# Side-chain substitutions in a minibinder against a hemerythrin-like protein

The target was a hemerythrin-like metal-binding protein from Cyanophyceae.

Target sequence: MAIAYWRDEYCTGHQQVDQEHQTLFTLVNTLHDAMIQQADHATLITLLDTLANHTVQHFQSEEELMVAARYPDYARHKQSHDRLKTKVNNLLSQFNCQEIQISLELTEFLTEWLSHHIKGEDQKMIQFFHTQSPLQSSSMVSV

Starting binder sequence: GRYNFILRPRQVGDLTVAAVLKIVIPEERYDYDGGTATITVDILDANGNVLDTVTKSGEFDDTDDAFDTAFALRDRVVAALQ

Predicted structure:
Amino acid sequence: MAIAYWRDEYCTGHQQVDQEHQTLFTLVNTLHDAMIQQADHATLITLLDTLANHTVQHFQSEEELMVAARYPDYARHKQSHDRLKTKVNNLLSQFNCQEIQISLELTEFLTEWLSHHIKGEDQKMIQFFHTQSPLQSSSMVSV
Amino acid sequence: GRYNFILRPRQVGDLTVAAVLKIVIPEERYDYDGGTATITVDILDANGNVLDTVTKSGEFDDTDDAFDTAFALRDRVVAALQ
């Protein structure tokens, strides 16, 4: 049973960002279903690690887009990314050491965070990208 | 949102010390940095009957601090039983 339903209101209009968001929702649903089916600890760790890795890759992708576009709220948006990465890493560590039992609340937490981040911070980011005039990128965009 | 986290139970002889951290994060705290927490630590006998319960509630500024507080309360109950 899926917990993170993809909805049209999550669509930012940016193809890469939307595809990456859908992948994260799919991974959260996979983890949630595995918990409901009482998958063993090794399976849950593998799924959580996969979700964590894709989250990091997605955040790096957004951060690169924000830098390239000179997004004025880059620092605040990146801070939100860094906070989630830290919280997920800490939860994964506690679960891997069995200091907490992984539960449906974890996937509910991740689902609510993802939905809120997408509808708020990511929408504002993408709206800024859409307001940009074509840049003379060859003269401004250098590594 | 409302979240319940089940902490690793601890054994003291035939007794089990079982803790649950309940966190409430208001929607306006988008970064999940703060909210209220309730920590419930049960002392269970070998049959799973609750012999006693210790509860602590309060506000937190970081979910990691709420977890640290919950682990500390569980471990303090363990120490009191030894």
């Amino acid at each position: 049973m899926a917990i993170a339903y993809w909805r049209d209101e999550y669509c930012t209009g940016h193809q890469q960002v939307d595809q990456e968001h859908q992948t994260l929702f799919t991974l959260v649903n996979t983890l949630h279903d595995a918990m409901i089916q009482q998958a063993d600890h090794a399976t849950l760790i593998t799924l959580l690690d996969t979700l964590a890795n894709h989250t990091v890759q997605h955040f790096q992708s957004e951060e690169e887009l924000m830098v390239a576009a000179r997004y004025p709220d880059y620092a605040r948006h990146k801070q939100s990314h860094d906070r989630l990465k830290t919280k997920v890493n800490n939860l994964l560590s506690q679960f891997n050491c069995q200091e907490i039992q992984i539960s449906l609340e974890l996937t509910e937490f991740l689902t609510e965070w993802l939905s809120h981040h997408i509808k708020g911070e990511d929408q504002k980011m993408i709206q800024f990208f859409h307001t940009q005039s074509p840049l003379q990128s060859s003269s401004m965009v250098s590594v | 949102g409302r979240y319940n986290f089940i902490l690793r139970p601890r054994q003291v002889g035939d007794l089990t010390v079982a803790a649950v951290l309940k966190i409430v994060i208001p929607e306006e705290r988008y970064d999940y940095d703060g909210g209220t927490a309730t920590i419930t630590v049960d002392i269970l006998d070998a049959n799973g009957n609750v012999l006693d319960t210790v509860t602590k509630s309060g506000e937190f500024d970081d979910t990691d601090d709420a977890f640290d507080t919950a682990f500390a309360l569980r471990d303090r109950v363990v120490a009191a039983l030894q």

All complexes were modelled, and every binding outcome was a prediction drawn from them rather than a measurement.

## The binder's strands

The first candidate carried K56→E, and its predicted binding held level. Neither lysine nor glutamate at this fifth-strand position made lasting contact with the target, which probably explained the indifference to charge. The starting design remained the parent sequence.

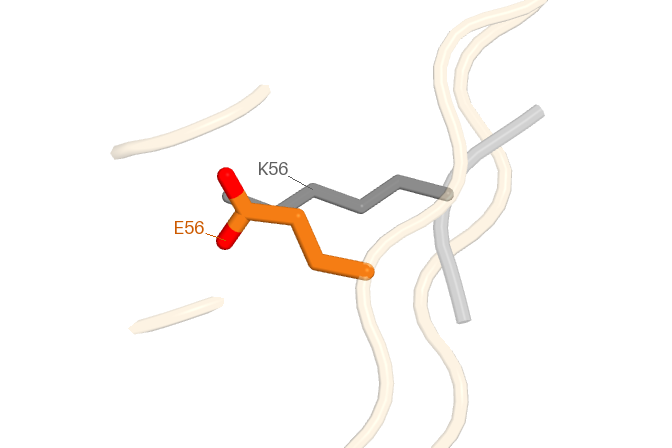
K56→E, with the old side chain in gray and the new in orange; target residues, otherwise blue, are too distant to be drawn. The close-ups each come from a single predicted structure, whose polar contacts are dashed; the description keeps to bonds found in a majority of the models.

Predicted binding by the F5→W variant surpassed that of the parent sequence. Phenylalanine on the first strand had only grazed target L91, whereas tryptophan lay against target F95, E105 and L106, suggesting that the larger ring reached a partly hydrophobic patch. Binder Y30 also gained contact with target E121, while binder N4 lost its packing on target E105. W5 was carried forward.

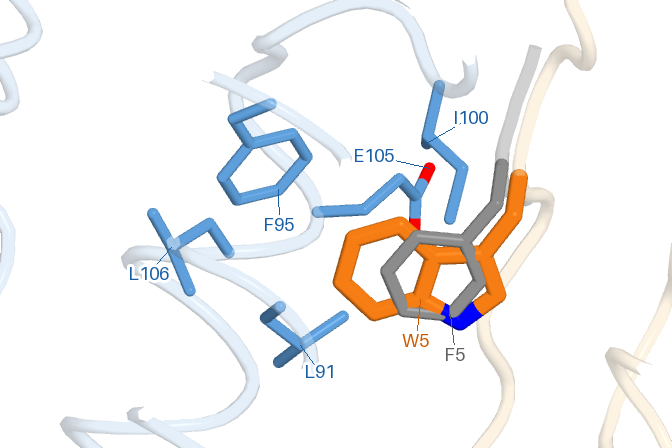
F5→W beside target L91, F95, I100, E105 and L106.

Given I6→Q, modelled binding stayed about level. Isoleucine had rested on target Q101 and shared a main-chain hydrogen bond with it; glutamine only skimmed target E99, I100 and Q101. Binder Y30 traded target E121 for packing and a hydrogen bond at target E112, perhaps offsetting the loss. I6 was retained.

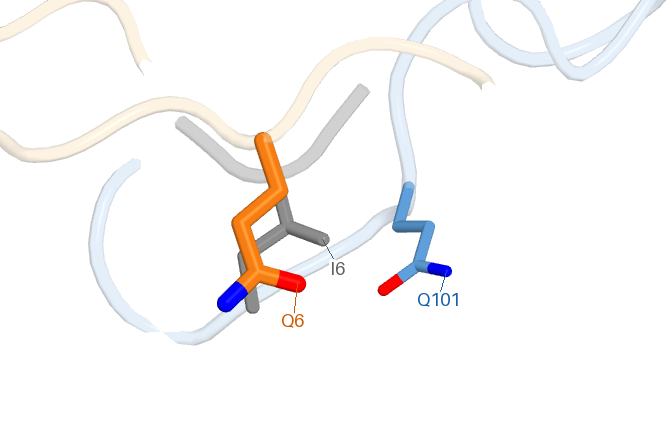
I6→Q beside target Q101.

Y3→R was read as a probable large loss in predicted affinity. This first-strand tyrosine had covered target E108, F109 and E112 and hydrogen-bonded to E112. With arginine, the binder could not be placed reliably, so a charge complementary to the glutamates apparently could not replace the ring.

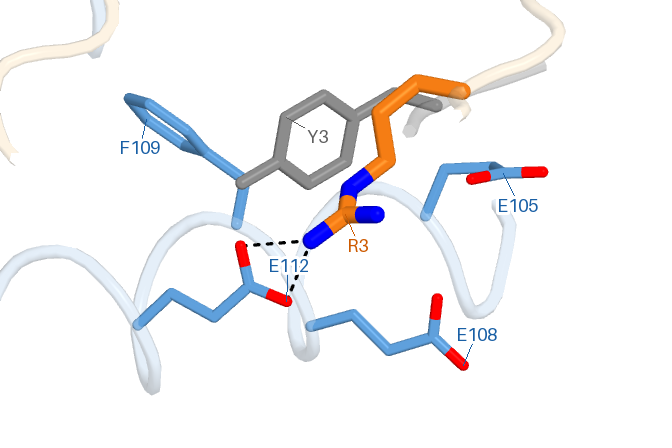
Y3→R with target E105, E108, F109 and E112.

## The loops and helix around the first strand

For L7→R + Y32→R, the predicted consequence was much weaker binding. Of these loop residues, L7 had scarcely reached target E99, while Y32 had lain against target F109, E112 and W113. No dependable arrangement emerged. Lost aromatic packing was a plausible cause, although neither substitution was tested alone.

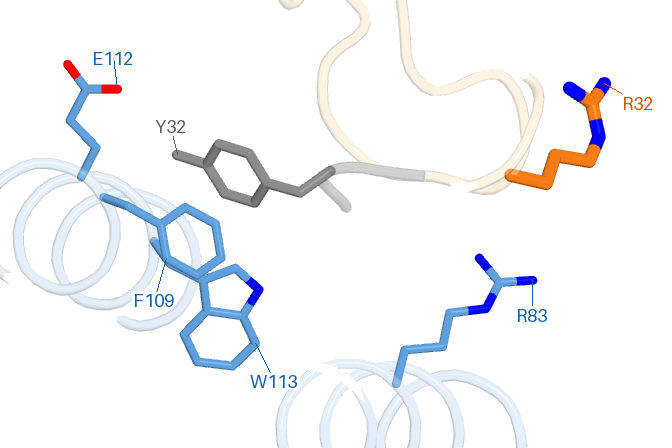
Y32→R laid onto the earlier design's pose, with target R83, F109, E112 and W113.

Computed binding by the I6→Y + F71→H variant trailed that of the parent sequence. Y6 kept the main-chain bond to target Q101 but not the packing. On the binder's helix, F71 had contacted target Q94, E99 and I100; histidine hydrogen-bonded to Q94 and retained E99 but lost I100. The binder shifted, giving up contacts with target K87, E105 and E121, and either substitution could have been responsible.

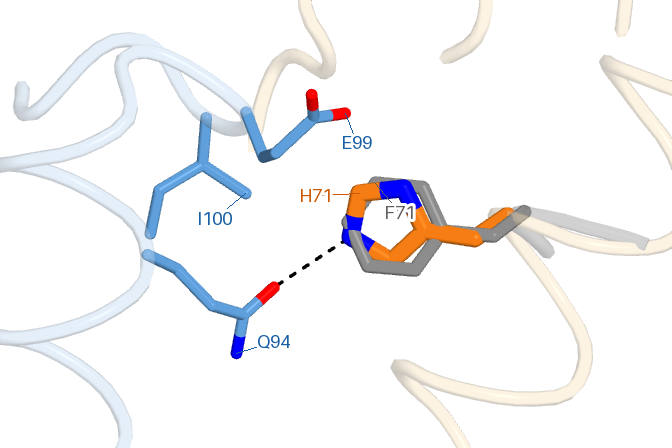
F71→H with target Q94, E99 and I100.

With W5→F + Y32→K, predicted binding dropped. F5 again only brushed target L91, and K32 exchanged the tyrosine's packing for a marginal approach to target K87, another positive residue. Because the pair undid an earlier gain, any separate cost of the lysine remained uncertain.

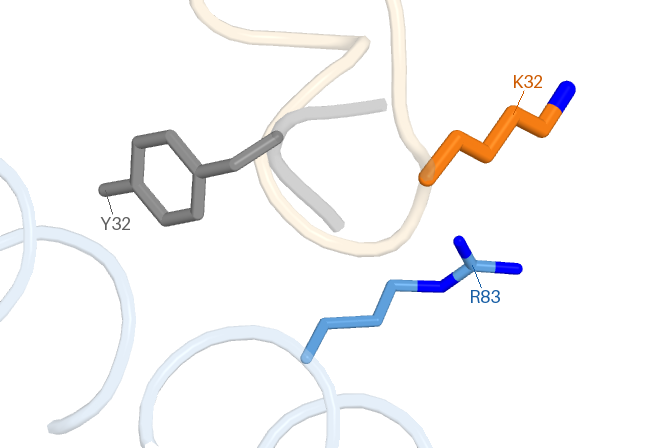
Y32→K near target R83, with the old binder laid onto the new pose.

The modelling of Y3→E pointed to a large loss in affinity. The tyrosine's contacts with target E108, F109 and E112 gave way to an unresolved complex. Charge repulsion may have contributed, but arginine had fared similarly, implicating the missing ring.

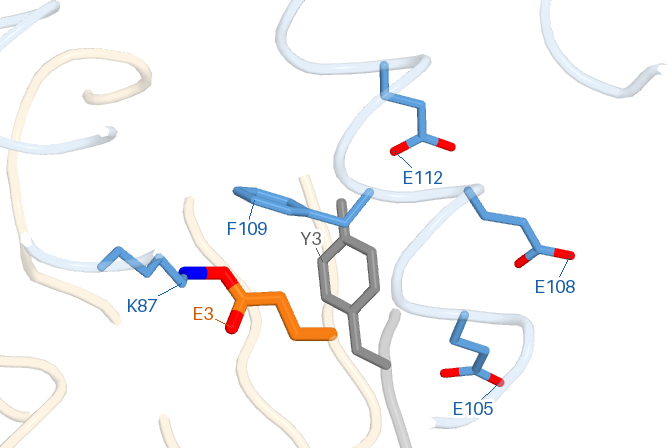
Y3→E with target K87, E105, E108, F109 and E112.

In the case of F67→T, predicted binding worsened greatly. This helix phenylalanine had sat against target L91 and I100, and the threonine variant found no convincing placement. A small polar side chain presumably could not cover that aliphatic surface.

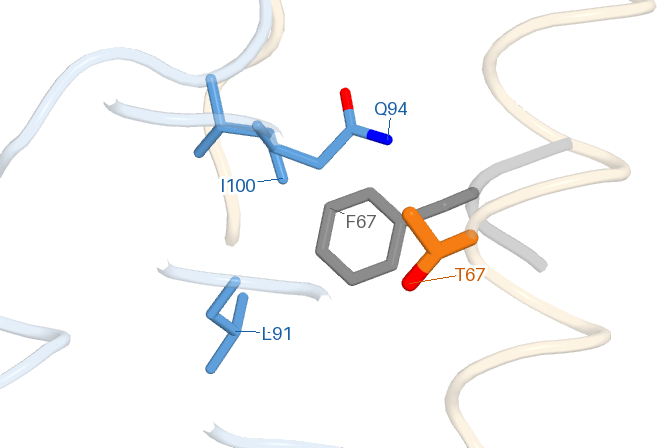
F67→T with target L91, Q94 and I100.

Modelled binding by the Y3→I variant fell far behind that of the parent sequence. No reliable complex formed in the model, suggesting that hydrophobicity alone could not reproduce the tyrosine's fit against target F109 and the neighbouring glutamates.

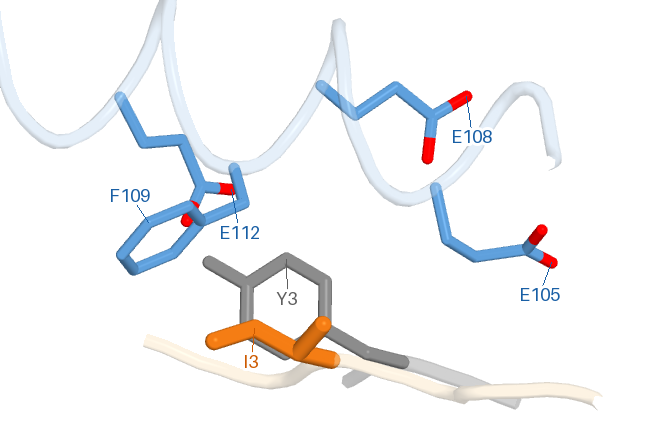
Y3→I with target E105, E108, F109 and E112.

Given F71→R, expected binding dropped steeply. Arginine could in principle have paired with target E99, yet the binder's position became uncertain. The surface formed by target Q94, E99 and I100 seemed better suited to a flat, nonpolar ring.

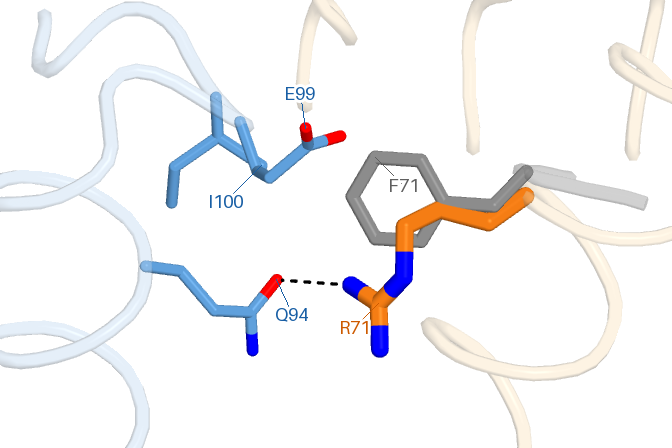
F71→R with target Q94, E99 and I100.

D62→S registered as a likely loss in computed affinity. The loop aspartate had formed a salt bridge with target K87, whereas serine made no persistent contact, and binder Y30 also left target E121. Removal of the charge pair was the simplest interpretation.

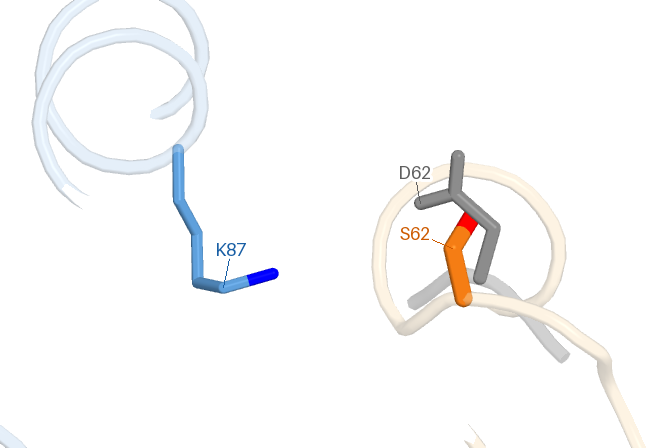
D62→S beside target K87.

For Y3→N, the prediction was far weaker binding. Asparagine could offer hydrogen bonds but lacked the reach and broad face that tyrosine had presented to target F109 and E112, and no trustworthy pose resulted. The parent sequence still carried only F5→W.

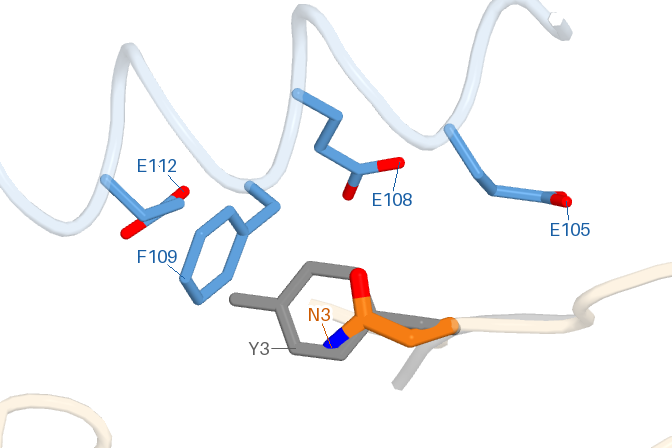
Y3→N with target E105, E108, F109 and E112.

## The target helices bearing K87 and W113

Predicted binding by the D31→Q + T63→F variant far surpassed that of the parent sequence. Binder D31 had formed a salt bridge with target R83. Glutamine instead made backbone-mediated hydrogen bonds with target S80 and R83, nestled against target W113, H117 and E121, and hydrogen-bonded to H117. On the binder's helix, F63 replaced threonine's hydrogen bond to target K87 with packing against target K87 and L91.

Elsewhere, binder R8 bonded to the backbone of target C97 and Q98, and binder I25 met target F109. Binder Y3 lost its hydrogen bond to target E112, and binder W5 and Y30 left target E105 and E121, respectively. Broader packing plausibly outweighed these losses, though the credit belonged to the pair. Both substitutions were carried forward.

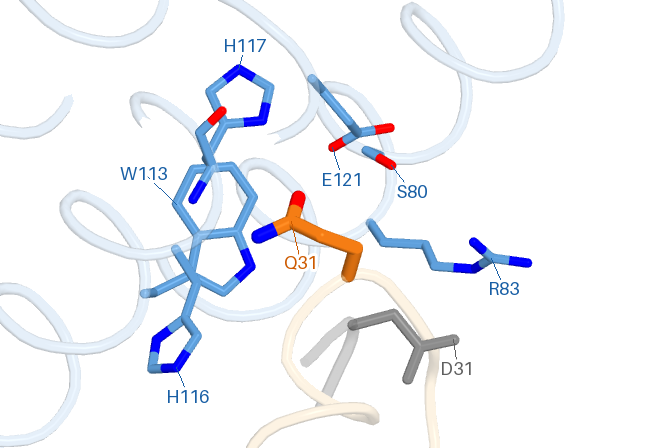
D31→Q with target S80, R83, W113, H116, H117 and E121.

With Q31→D + N47→D, modelled binding dropped below that of the new parent sequence. D31 kept a backbone hydrogen bond with target R83 but lost the glutamine's packing and placed a negative charge near target E121. Hydrogen bonds gained by binder Y3 and Y30 to target E112 evidently did not compensate. Binder loop position 47 made no stable contact in either form, so position 31 was the likelier cause.

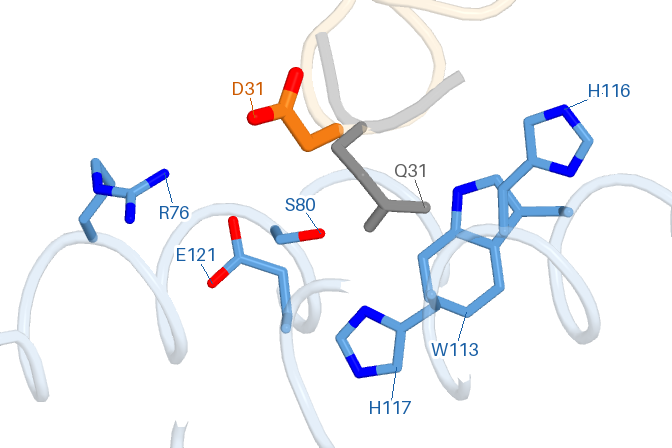
Q31→D with target R76, S80, W113, H116, H117 and E121.

Y30→L + F71→M was read as a probable severe loss in predicted affinity. Loop residue Y30 had lain against target F109, E112, W113 and H116, with a backbone hydrogen bond to W113, while binder F71 had covered target Q94, E99 and I100. The variant could not be positioned with confidence. Aliphatic replacements apparently did not suffice at one or both sites.

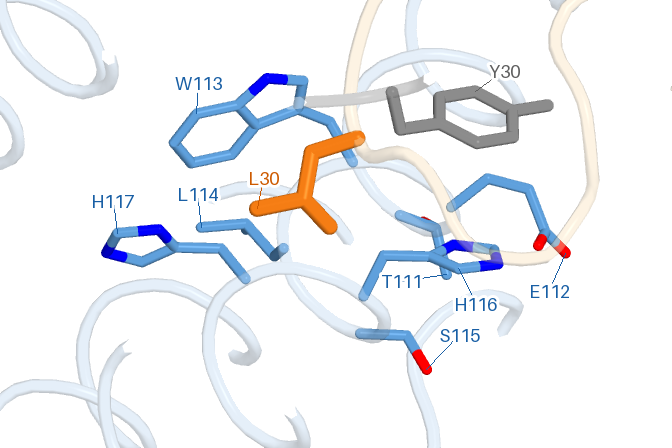
Y30→L laid onto the earlier design's pose, with target residues T111 through H117.

For D64→K, the predicted consequence was improved binding. The helix aspartate had touched and hydrogen-bonded to target N90, which lysine hardly reached. Binder Y32 gained a backbone hydrogen bond with target K87, while binder Q31 lost its bond with target S80. These contacts did not readily explain the gain. K64 was carried forward.

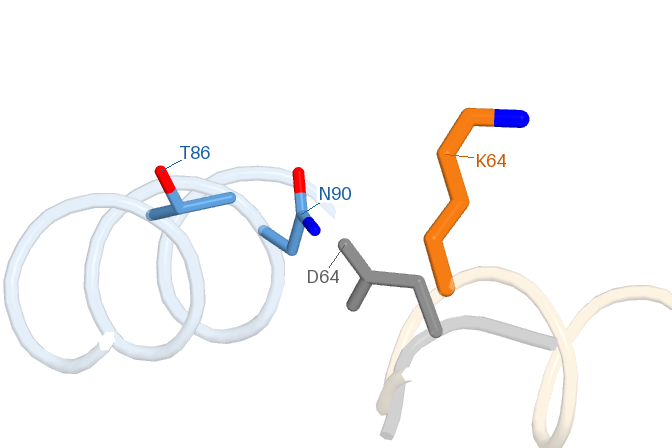
D64→K with target T86 and N90.

## The interface as a whole

The best design combined F5→W + D31→Q + T63→F + D64→K. It was predicted to bind far better than the starting design, and its interface was modelled with confidence.

Final binder sequence: GRYNWILRPRQVGDLTVAAVLKIVIPEERYQYDGGTATITVDILDANGNVLDTVTKSGEFDDFKDAFDTAFALRDRVVAALQ

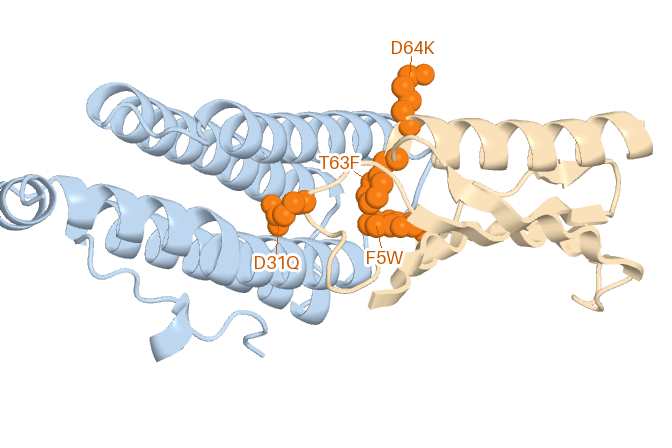
The final complex, with the target in pale blue, the binder in pale orange and side chains differing from the start as orange spheres.

The predictions favored aromatic coverage of the target's nonpolar surfaces. The clearest cases were binder Y3 against target F109, binder W5 against target F95 and L106, binder F67 against target L91 and I100, and binder F71 against target Q94, E99 and I100. At position 3 the ring probably mattered more than its hydrogen bond, which the best design lacked. Support for binder Y30, Y32 and F63 came only from paired substitutions.

Around these rings, the models favored a neutral glutamine at binder position 31, near target H117 and E121, although it too was never isolated. They preferred aspartate to serine at binder position 62 and, for unclear reasons, lysine to aspartate at 64. The final model also held untested salt bridges from binder R8, R10 and R74 to target E99, and from binder D33 to target R83 and K87. The substitutions K56→E and I6→Q were tolerated. The predictions argued against placing an acid beside target E121 and, above all, against exchanging the interface rings for charged, small polar or aliphatic side chains, even where a nearby target charge appeared complementary.